# Minibinder mutations against a Chitinophaga TlpA family reductase

A site built largely from loops poses a mixed chemical problem: exposed hydrophobic side chains lie among charged groups and backbone amides, and a binder has to cover the former without stranding the latter. Here the site belongs to a TlpA family protein disulfide reductase from Chitinophaga, and the binder is a helical minibinder of 75 residues.

Target sequence: MNAFVMIWSFWMAAAVTRVSPAELESRLNRTDSPVVVNLWATWCAPCVEELPYFEKAAKKYPGVKFIYLSLDLDDAYPHQINAFIQKLGLTGEVWWMEESNANKYASIIDAQWKGSLPATLFIHPGKKYRKFVQGAMDEGAVMREVEWLVKNKSY

Starting binder: GDDEHSSLYHLQFFLEFIRLVKKAAKNGDKELLKEVIKEFLEFVKKNPDNEVAREAAKQFLEFLKKVIKEMKKAQ

Co-folded model of the target and the binder:
Amino acid sequence: MNAFVMIWSFWMAAAVTRVSPAELESRLNRTDSPVVVNLWATWCAPCVEELPYFEKAAKKYPGVKFIYLSLDLDDAYPHQINAFIQKLGLTGEVWWMEESNANKYASIIDAQWKGSLPATLFIHPGKKYRKFVQGAMDEGAVMREVEWLVKNKSY
Amino acid sequence: GDDEHSSLYHLQFFLEFIRLVKKAAKNGDKELLKEVIKEFLEFVKKNPDNEVAREAAKQFLEFLKKVIKEMKKAQ
Repeated sequence: MNAFVMIWSFWMAAAVTRVSPAELESRLNRTDSPVVVNLWATWCAPCVEELPYFEKAAKKYPGVKFIYLSLDLDDAYPHQINAFIQKLGLTGEVWWMEESNANKYASIIDAQWKGSLPATLFIHPGKKYRKFVQGAMDEGAVMREVEWLVKNKSY
Repeated sequence: GDDEHSSLYHLQFFLEFIRLVKKAAKNGDKELLKEVIKEFLEFVKKNPDNEVAREAAKQFLEFLKKVIKEMKKAQ
């Protein structure tokens, strides 16, 4: 493998990732680590306002995978989403849900989701732990949920 | 049942209203913007007790304020 190919691979890893509902489900089912999935959109002020709290939690708990799942329509993919990644300094993974019809993926997130933004899914596959929070979260709430996610035991 | 499907349906429509506001702003199309606002308000009015629709209305109005501010700067 030549140096040109390695440079391209490294560069492409920094961009927003397009996911289908099937890819979302598959990727969430394969993870063994605790995961936070935050549902957001670039136009959603309360979504954008809470993202720094999740980034602070990401720095404190590096063993937790943070996924910022954008529900923007395709006019924002990839350029507007990438601009927000840069502006906010997001270090977690940013995925774009390519399916605009939430009925096709809502059950993958949580069957009780009412379709409002923001919303956050906290899962630990190895411990069978799952919590879904609908609505904006302040910094204390984010930290408490991530701490509980990490410290919750499975028998 | 139908209320749960209605909530996800409201998200779909809300996302499309956002797209149309962006399009109107990009093109300076004041007539499209007026029509989109009118249709959004009719949509919310049809669902007065729907919490998702009320939250969407708040977020739409906040986004609309940003769009109008940006359009004024472009003058």

All structures and binding outcomes here are computed, and none has been measured. Each round mutates the running best, initially the starting binder, which meets the target through helices 1 and 3.

## Round 1: p.Leu8Phe

The predicted outcome of p.Leu8Phe is a large loss of binding. Leu8, on binder helix 1, rests against target Asn103, Ala106 and Trp113. The phenylalanine variant cannot be placed reliably, so contacts offer no explanation.

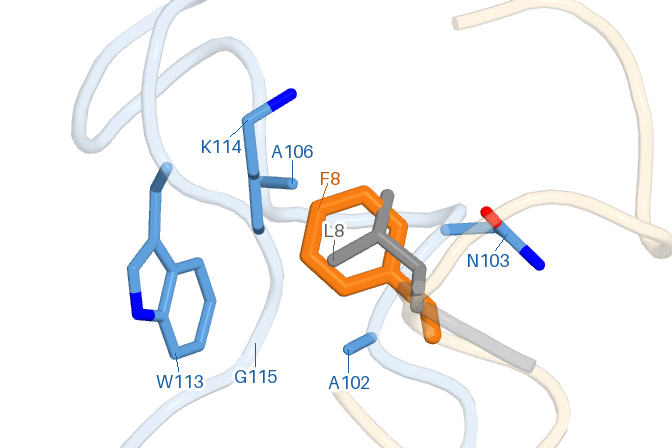
Binder p.Leu8Phe near target Asn103, Ala106 and Trp113, with the old side chain gray, the new one orange and target residues blue. Each close-up shows one of several predicted models, with close polar atoms joined by dashes; the discussion ignores those that don't recur across predictions.

## Round 2: p.Ile18Val

Were the binder to take on p.Ile18Val, predicted binding would hardly change. The shorter helix 1 side chain still reaches target Trp43, although binder Phe14 loses touch with that ring. One methyl group appears dispensable, but Ile18 stays for now.

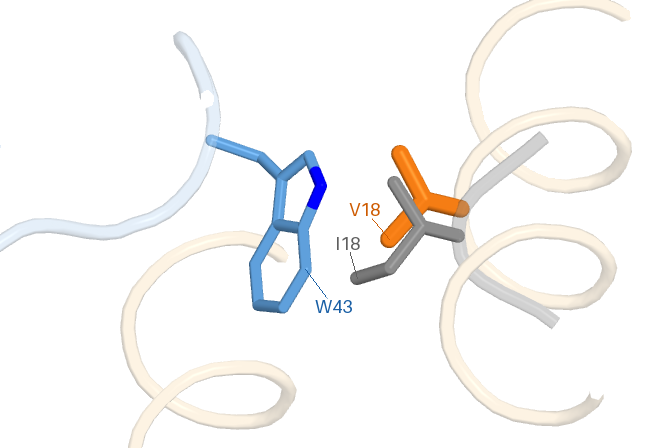
Binder p.Ile18Val beside target Trp43.

## Round 3: p.Ile18Val, p.Arg19Tyr and p.Ala25Lys

Predicted affinity after p.Ile18Val, p.Arg19Tyr and p.Ala25Lys stands far below that of the running best. On helix 1, Val18 behaves as before and position 25 makes no lasting contact as either residue. Tyr19 keeps arginine's contact with target Leu73 but loses its salt bridge to target Asp74, a plausible cause that this combination cannot isolate.

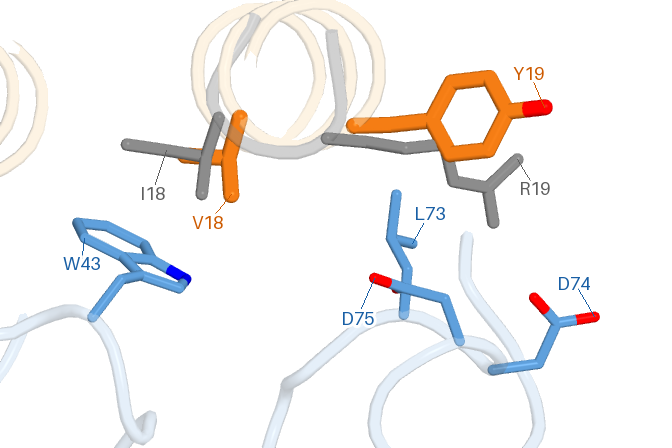
Binder p.Arg19Tyr and p.Ile18Val with target Trp43, Leu73, Asp74 and Asp75.

## Round 4: p.Gln12Glu and p.Gln59Asn

Relative to the running best, p.Gln12Glu with p.Gln59Asn makes the modelled interaction much weaker. Binder Gln12 lies against target Asn101, while Gln59, on helix 3, touches target Pro46 and hydrogen-bonds to the backbone of target Leu117. No dependable pose emerges, and either the added charge or the shortened amide could be responsible.

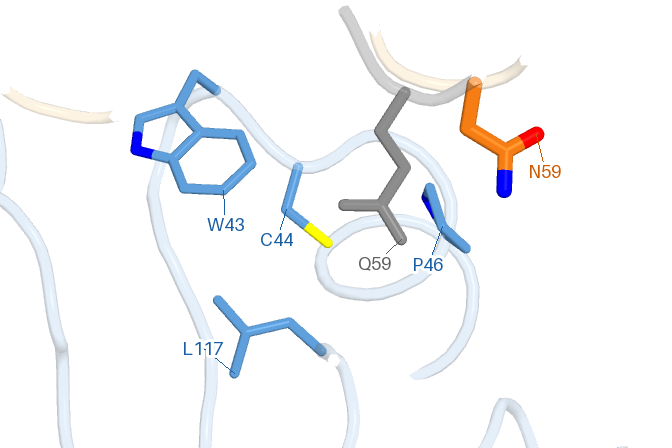
Binder p.Gln59Asn, overlaid on the earlier pose, near target Pro46 and Leu117.

## Round 5: p.Leu11Arg, p.Arg19Phe and p.Glu55Lys

With p.Leu11Arg, p.Arg19Phe and p.Glu55Lys, the computed interface is likely far worse than that of the running best. Its geometry is uncertain. The mutations put a charge where binder Leu11 covers target Trp113 and Gly115, remove the partner of target Asp74, and reverse a helix 3 charge that only grazes target Leu117. The first two seem the likelier costs.

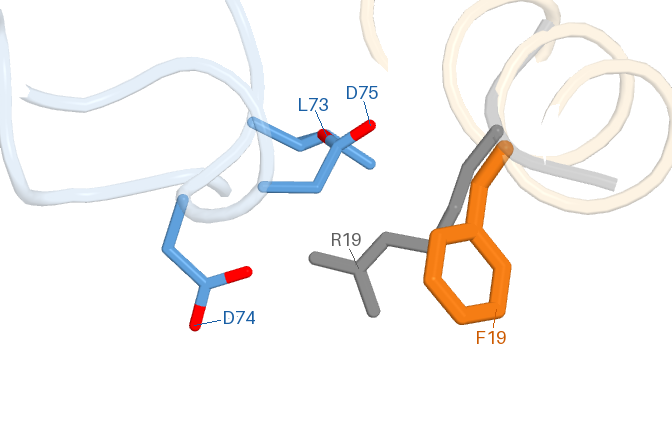
Binder p.Arg19Phe, overlaid on the earlier pose, near target Leu73, Asp74 and Asp75.

## Round 6: p.Leu8Phe and p.Arg19Lys

Combining p.Leu8Phe and p.Arg19Lys gives a large predicted loss. No trustworthy pose results. Lysine keeps the positive charge facing target Asp74, but since Phe8 alone fares as poorly, little can be learned about Lys19.

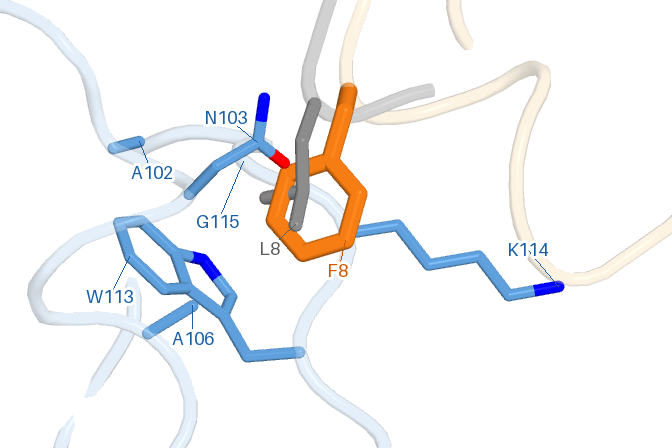
Binder p.Leu8Phe near target Asn103, Ala106 and Trp113.

## Round 7: p.Leu15Phe and p.Val52Tyr

Were the binder to carry p.Leu15Phe and p.Val52Tyr, a loss of binding would be expected. On helix 1, Phe15 retains leucine's contacts with target Trp43 and Leu73 and adds Leu71 and Leu117. On helix 3, Tyr52 adds target Ser116 to valine's contact with Lys114. The extra contacts do not explain the loss, though one or both rings may fit awkwardly.

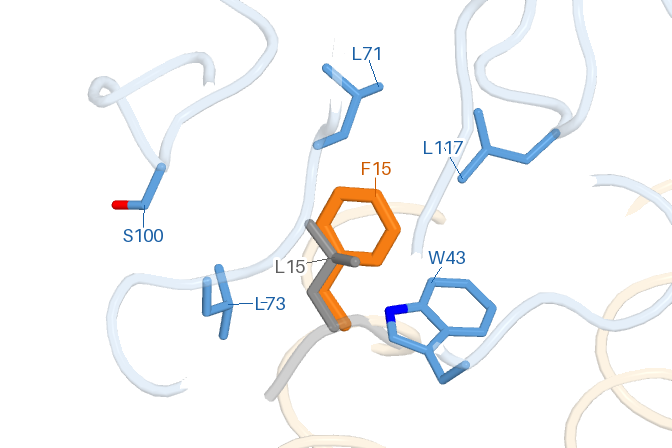
Binder p.Leu15Phe among target Trp43, Leu71, Leu73 and Leu117.

## Round 8: p.Gln12Thr and p.Gln59Trp

Computed affinity after p.Gln12Thr and p.Gln59Trp falls well below that of the running best. The binder's position is unresolved. Threonine shortens the side chain facing target Asn101, and tryptophan may crowd target Pro46, but their effects cannot be separated.

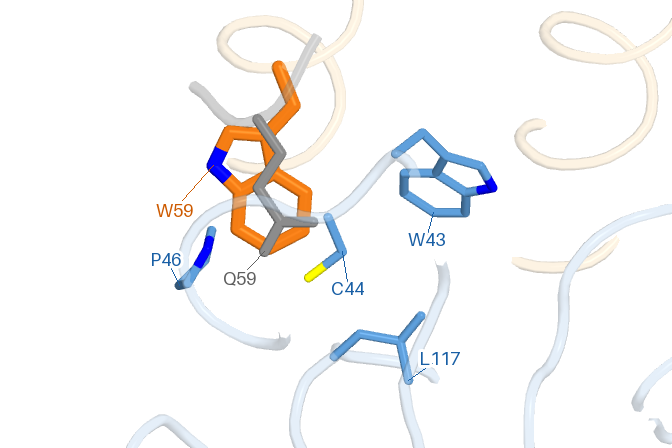
Binder p.Gln59Trp near target Trp43, Cys44, Pro46 and Leu117.

## Round 9: p.Ser7Pro

Relative to the running best, p.Ser7Pro leaves the predicted interaction about as strong. Ser7 sits against target Lys114, whereas proline only brushes it, and binder Leu8 gains a contact with target Ala102. Proline is perhaps tolerated because it falls early in helix 1. Ser7 is retained.

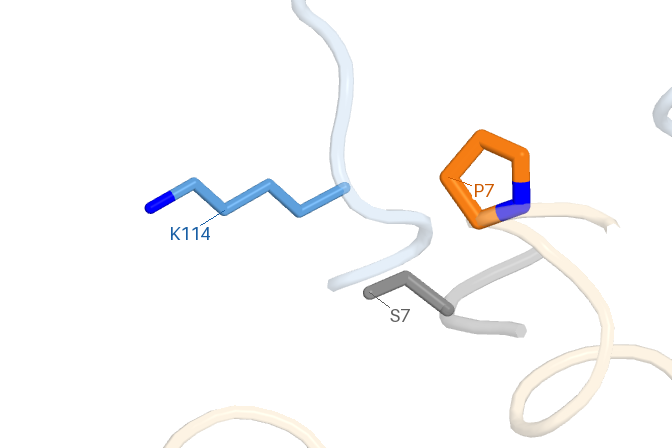
Binder p.Ser7Pro beside target Lys114.

## Round 10: p.Gln59Ile

The modelled interface with p.Gln59Ile is likely on a par with that of the running best. Isoleucine gives up the hydrogen bond to target Leu117, keeps Pro46, and reaches target Trp43 and Cys44. Hydrophobic packing seems to offset the lost bond, and the running best is unchanged.

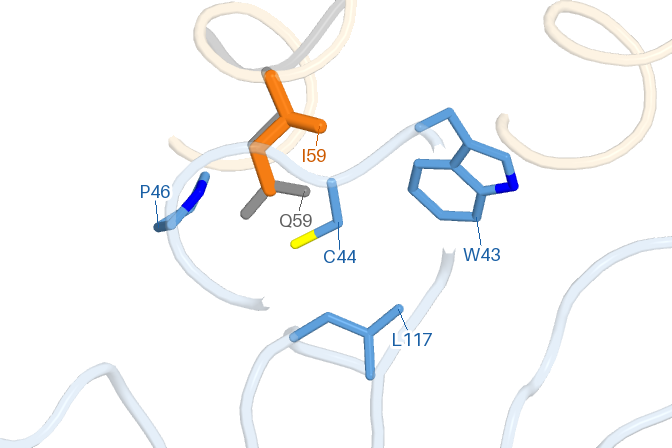
Binder p.Gln59Ile with target Trp43, Cys44, Pro46 and Leu117.

## Round 11: p.Leu8Gln

The expected outcome of p.Leu8Gln is a steep loss of binding. No convincing pose is found. A polar amide is probably a poor substitute for leucine against target Ala106 and Trp113, although round 1 shows that hydrophobicity alone is insufficient.

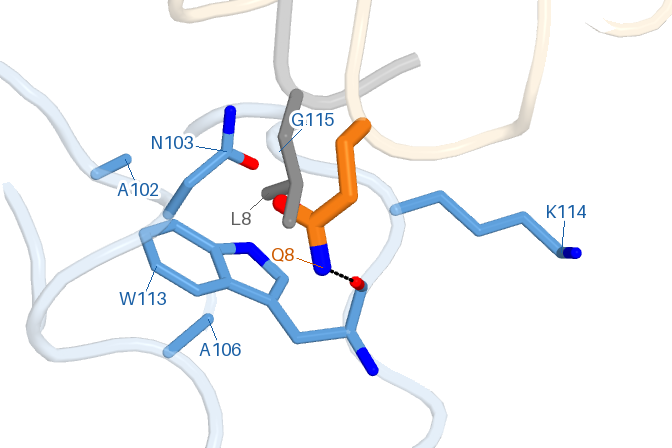
Binder p.Leu8Gln near target Asn103, Ala106 and Trp113.

## Round 12: p.Gln12Leu, p.Glu16Leu and p.Phe63Leu

Were the binder to take on p.Gln12Leu, p.Glu16Leu and p.Phe63Leu, predicted binding would drop sharply. The original residues contact target Asn101, Leu73 and Trp43, respectively, and the variant has no reliable placement. Helix 1 loses two polar groups and helix 3 an aromatic ring, and any of these could matter.

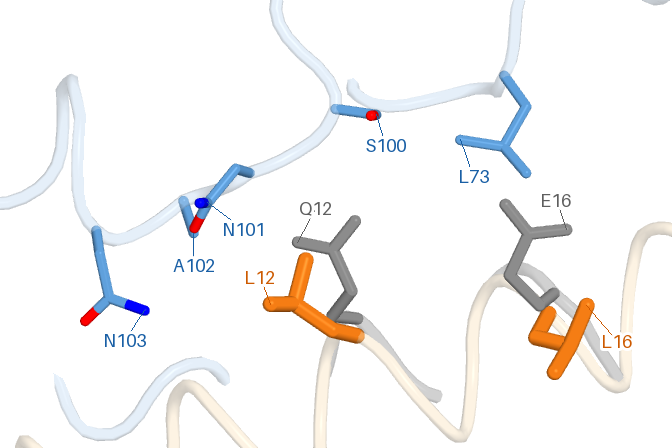
Binder p.Gln12Leu and p.Glu16Leu, overlaid on the earlier pose, near target Leu73 and Asn101.

## Round 13: p.Leu8Phe and p.Ala56Leu

Predicted affinity after p.Leu8Phe and p.Ala56Leu stands above that of the running best. Phe8 keeps leucine's three partners and adds target Ala102, Lys114 and Gly115. On helix 3, Leu56 just reaches target Gly115, where alanine had no stable contact. Since Phe8 alone fares badly, Leu56 may support a helix arrangement that seats the ring, though it is never tried by itself. Both mutations are carried forward.

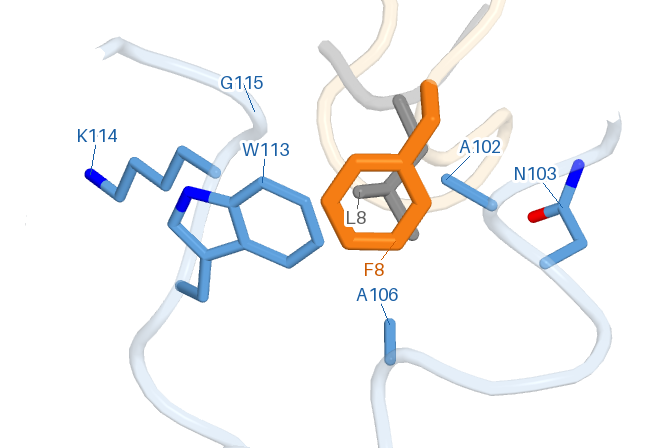
Binder p.Leu8Phe with target Ala102, Asn103, Ala106, Trp113, Lys114 and Gly115.

## Round 14: p.Ala53Gly

Relative to the running best, p.Ala53Gly makes the modelled interaction stronger. Neither residue at this helix 3 position contacts the target consistently, so contacts do not explain the gain. Removing the methyl might let the binder's helices settle differently. Gly53 is kept.

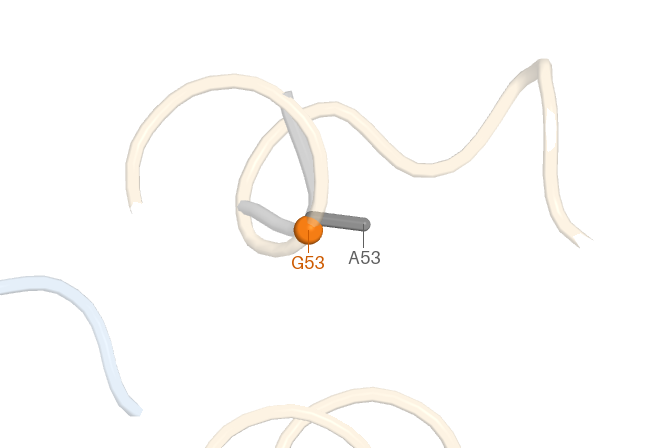
Binder p.Ala53Gly, with no target residue close enough to draw.

## Round 15: p.Glu4Arg and p.Leu11Lys

With p.Glu4Arg and p.Leu11Lys, the computed interface is likely much worse than that of the running best. The pose is again uncertain. Binder Glu4 has no regular target partner, so suspicion falls on the charge replacing Leu11 over target Trp113 and Gly115. This echoes round 5, though neither round isolates position 11.

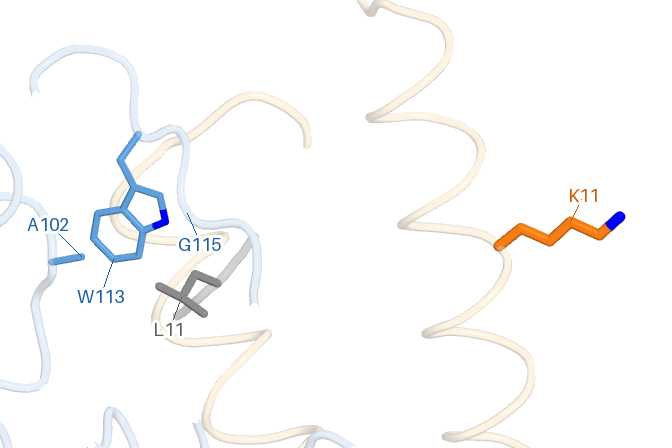
Binder p.Leu11Lys, overlaid on the earlier pose, near target Ala102, Trp113 and Gly115.

## Round 16: p.Phe17Leu, p.Ile18Val and p.Gln59Ile

The predicted outcome of p.Phe17Leu, p.Ile18Val and p.Gln59Ile is an improvement. Position 17, on helix 1, stays off the interface and Val18 still meets target Trp43. Ile59 again trades its predecessor's hydrogen bond for packing against target Trp43 and Cys44. The latter two mutations were each roughly neutral in the starting binder, so the gain could come from Leu17, the combination or the changed background. All three are kept.

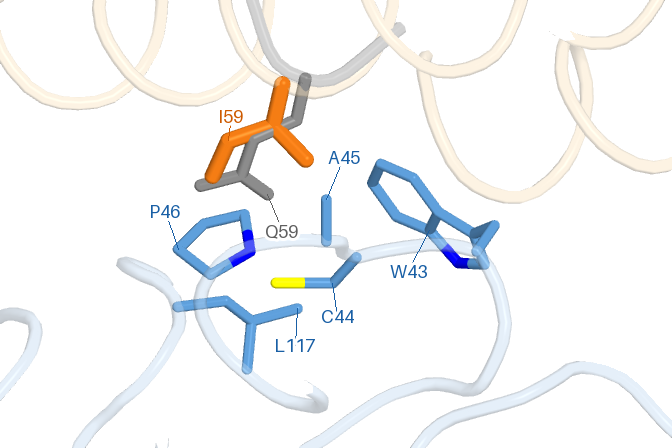
Binder p.Gln59Ile with target Trp43, Cys44, Ala45, Pro46 and Leu117.

## The resulting design

The best design overall carries p.Leu8Phe, p.Phe17Leu, p.Ile18Val, p.Ala53Gly, p.Ala56Leu and p.Gln59Ile. Its interface is modelled with confidence, and its predicted binding is far better than the starting binder's.

Final binder: GDDEHSSFYHLQFFLELVRLVKKAAKNGDKELLKEVIKEFLEFVKKNPDNEVGRELAKIFLEFLKKVIKEMKKAQ

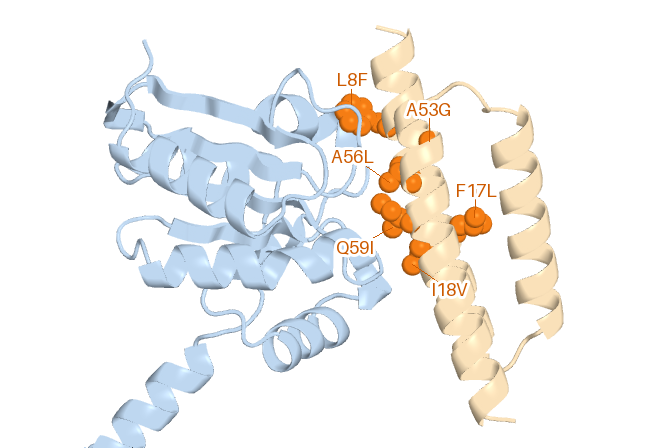
The final complex, with the target pale blue, the binder pale orange and the mutated side chains as orange spheres.

## What the target wants

The predictions favor hydrophobic cover for two target patches. Around target Trp43, Pro46 and Leu73, binder Leu15, Val18, Ile59 and Phe63 supply it, with isoleucine also acceptable at 18 and glutamine at 59. Along target Trp113 to Leu117, binder Phe8, Leu11 and Val52 do so, with Phe8 favored only in designs containing Leu56.

At the edges, the models pair complementary charges: binder Arg19 with target Asp74 and Asp75, binder Lys22 with Asp75, and binder Asp3 with target Lys114. Binder Glu62 remains close to the like-charged target Glu49, a possible repulsion that no round tests.

The predictions disfavor glutamine at binder position 8. On the weaker evidence of combined mutations, they also disfavor positive charge at 11, replacing Gln12 or Arg19, and aromatic rings at 15 and 52 together. They favor small or aliphatic side chains suited to their neighbors over added bulk for its own sake, including glycine at 53, away from the target.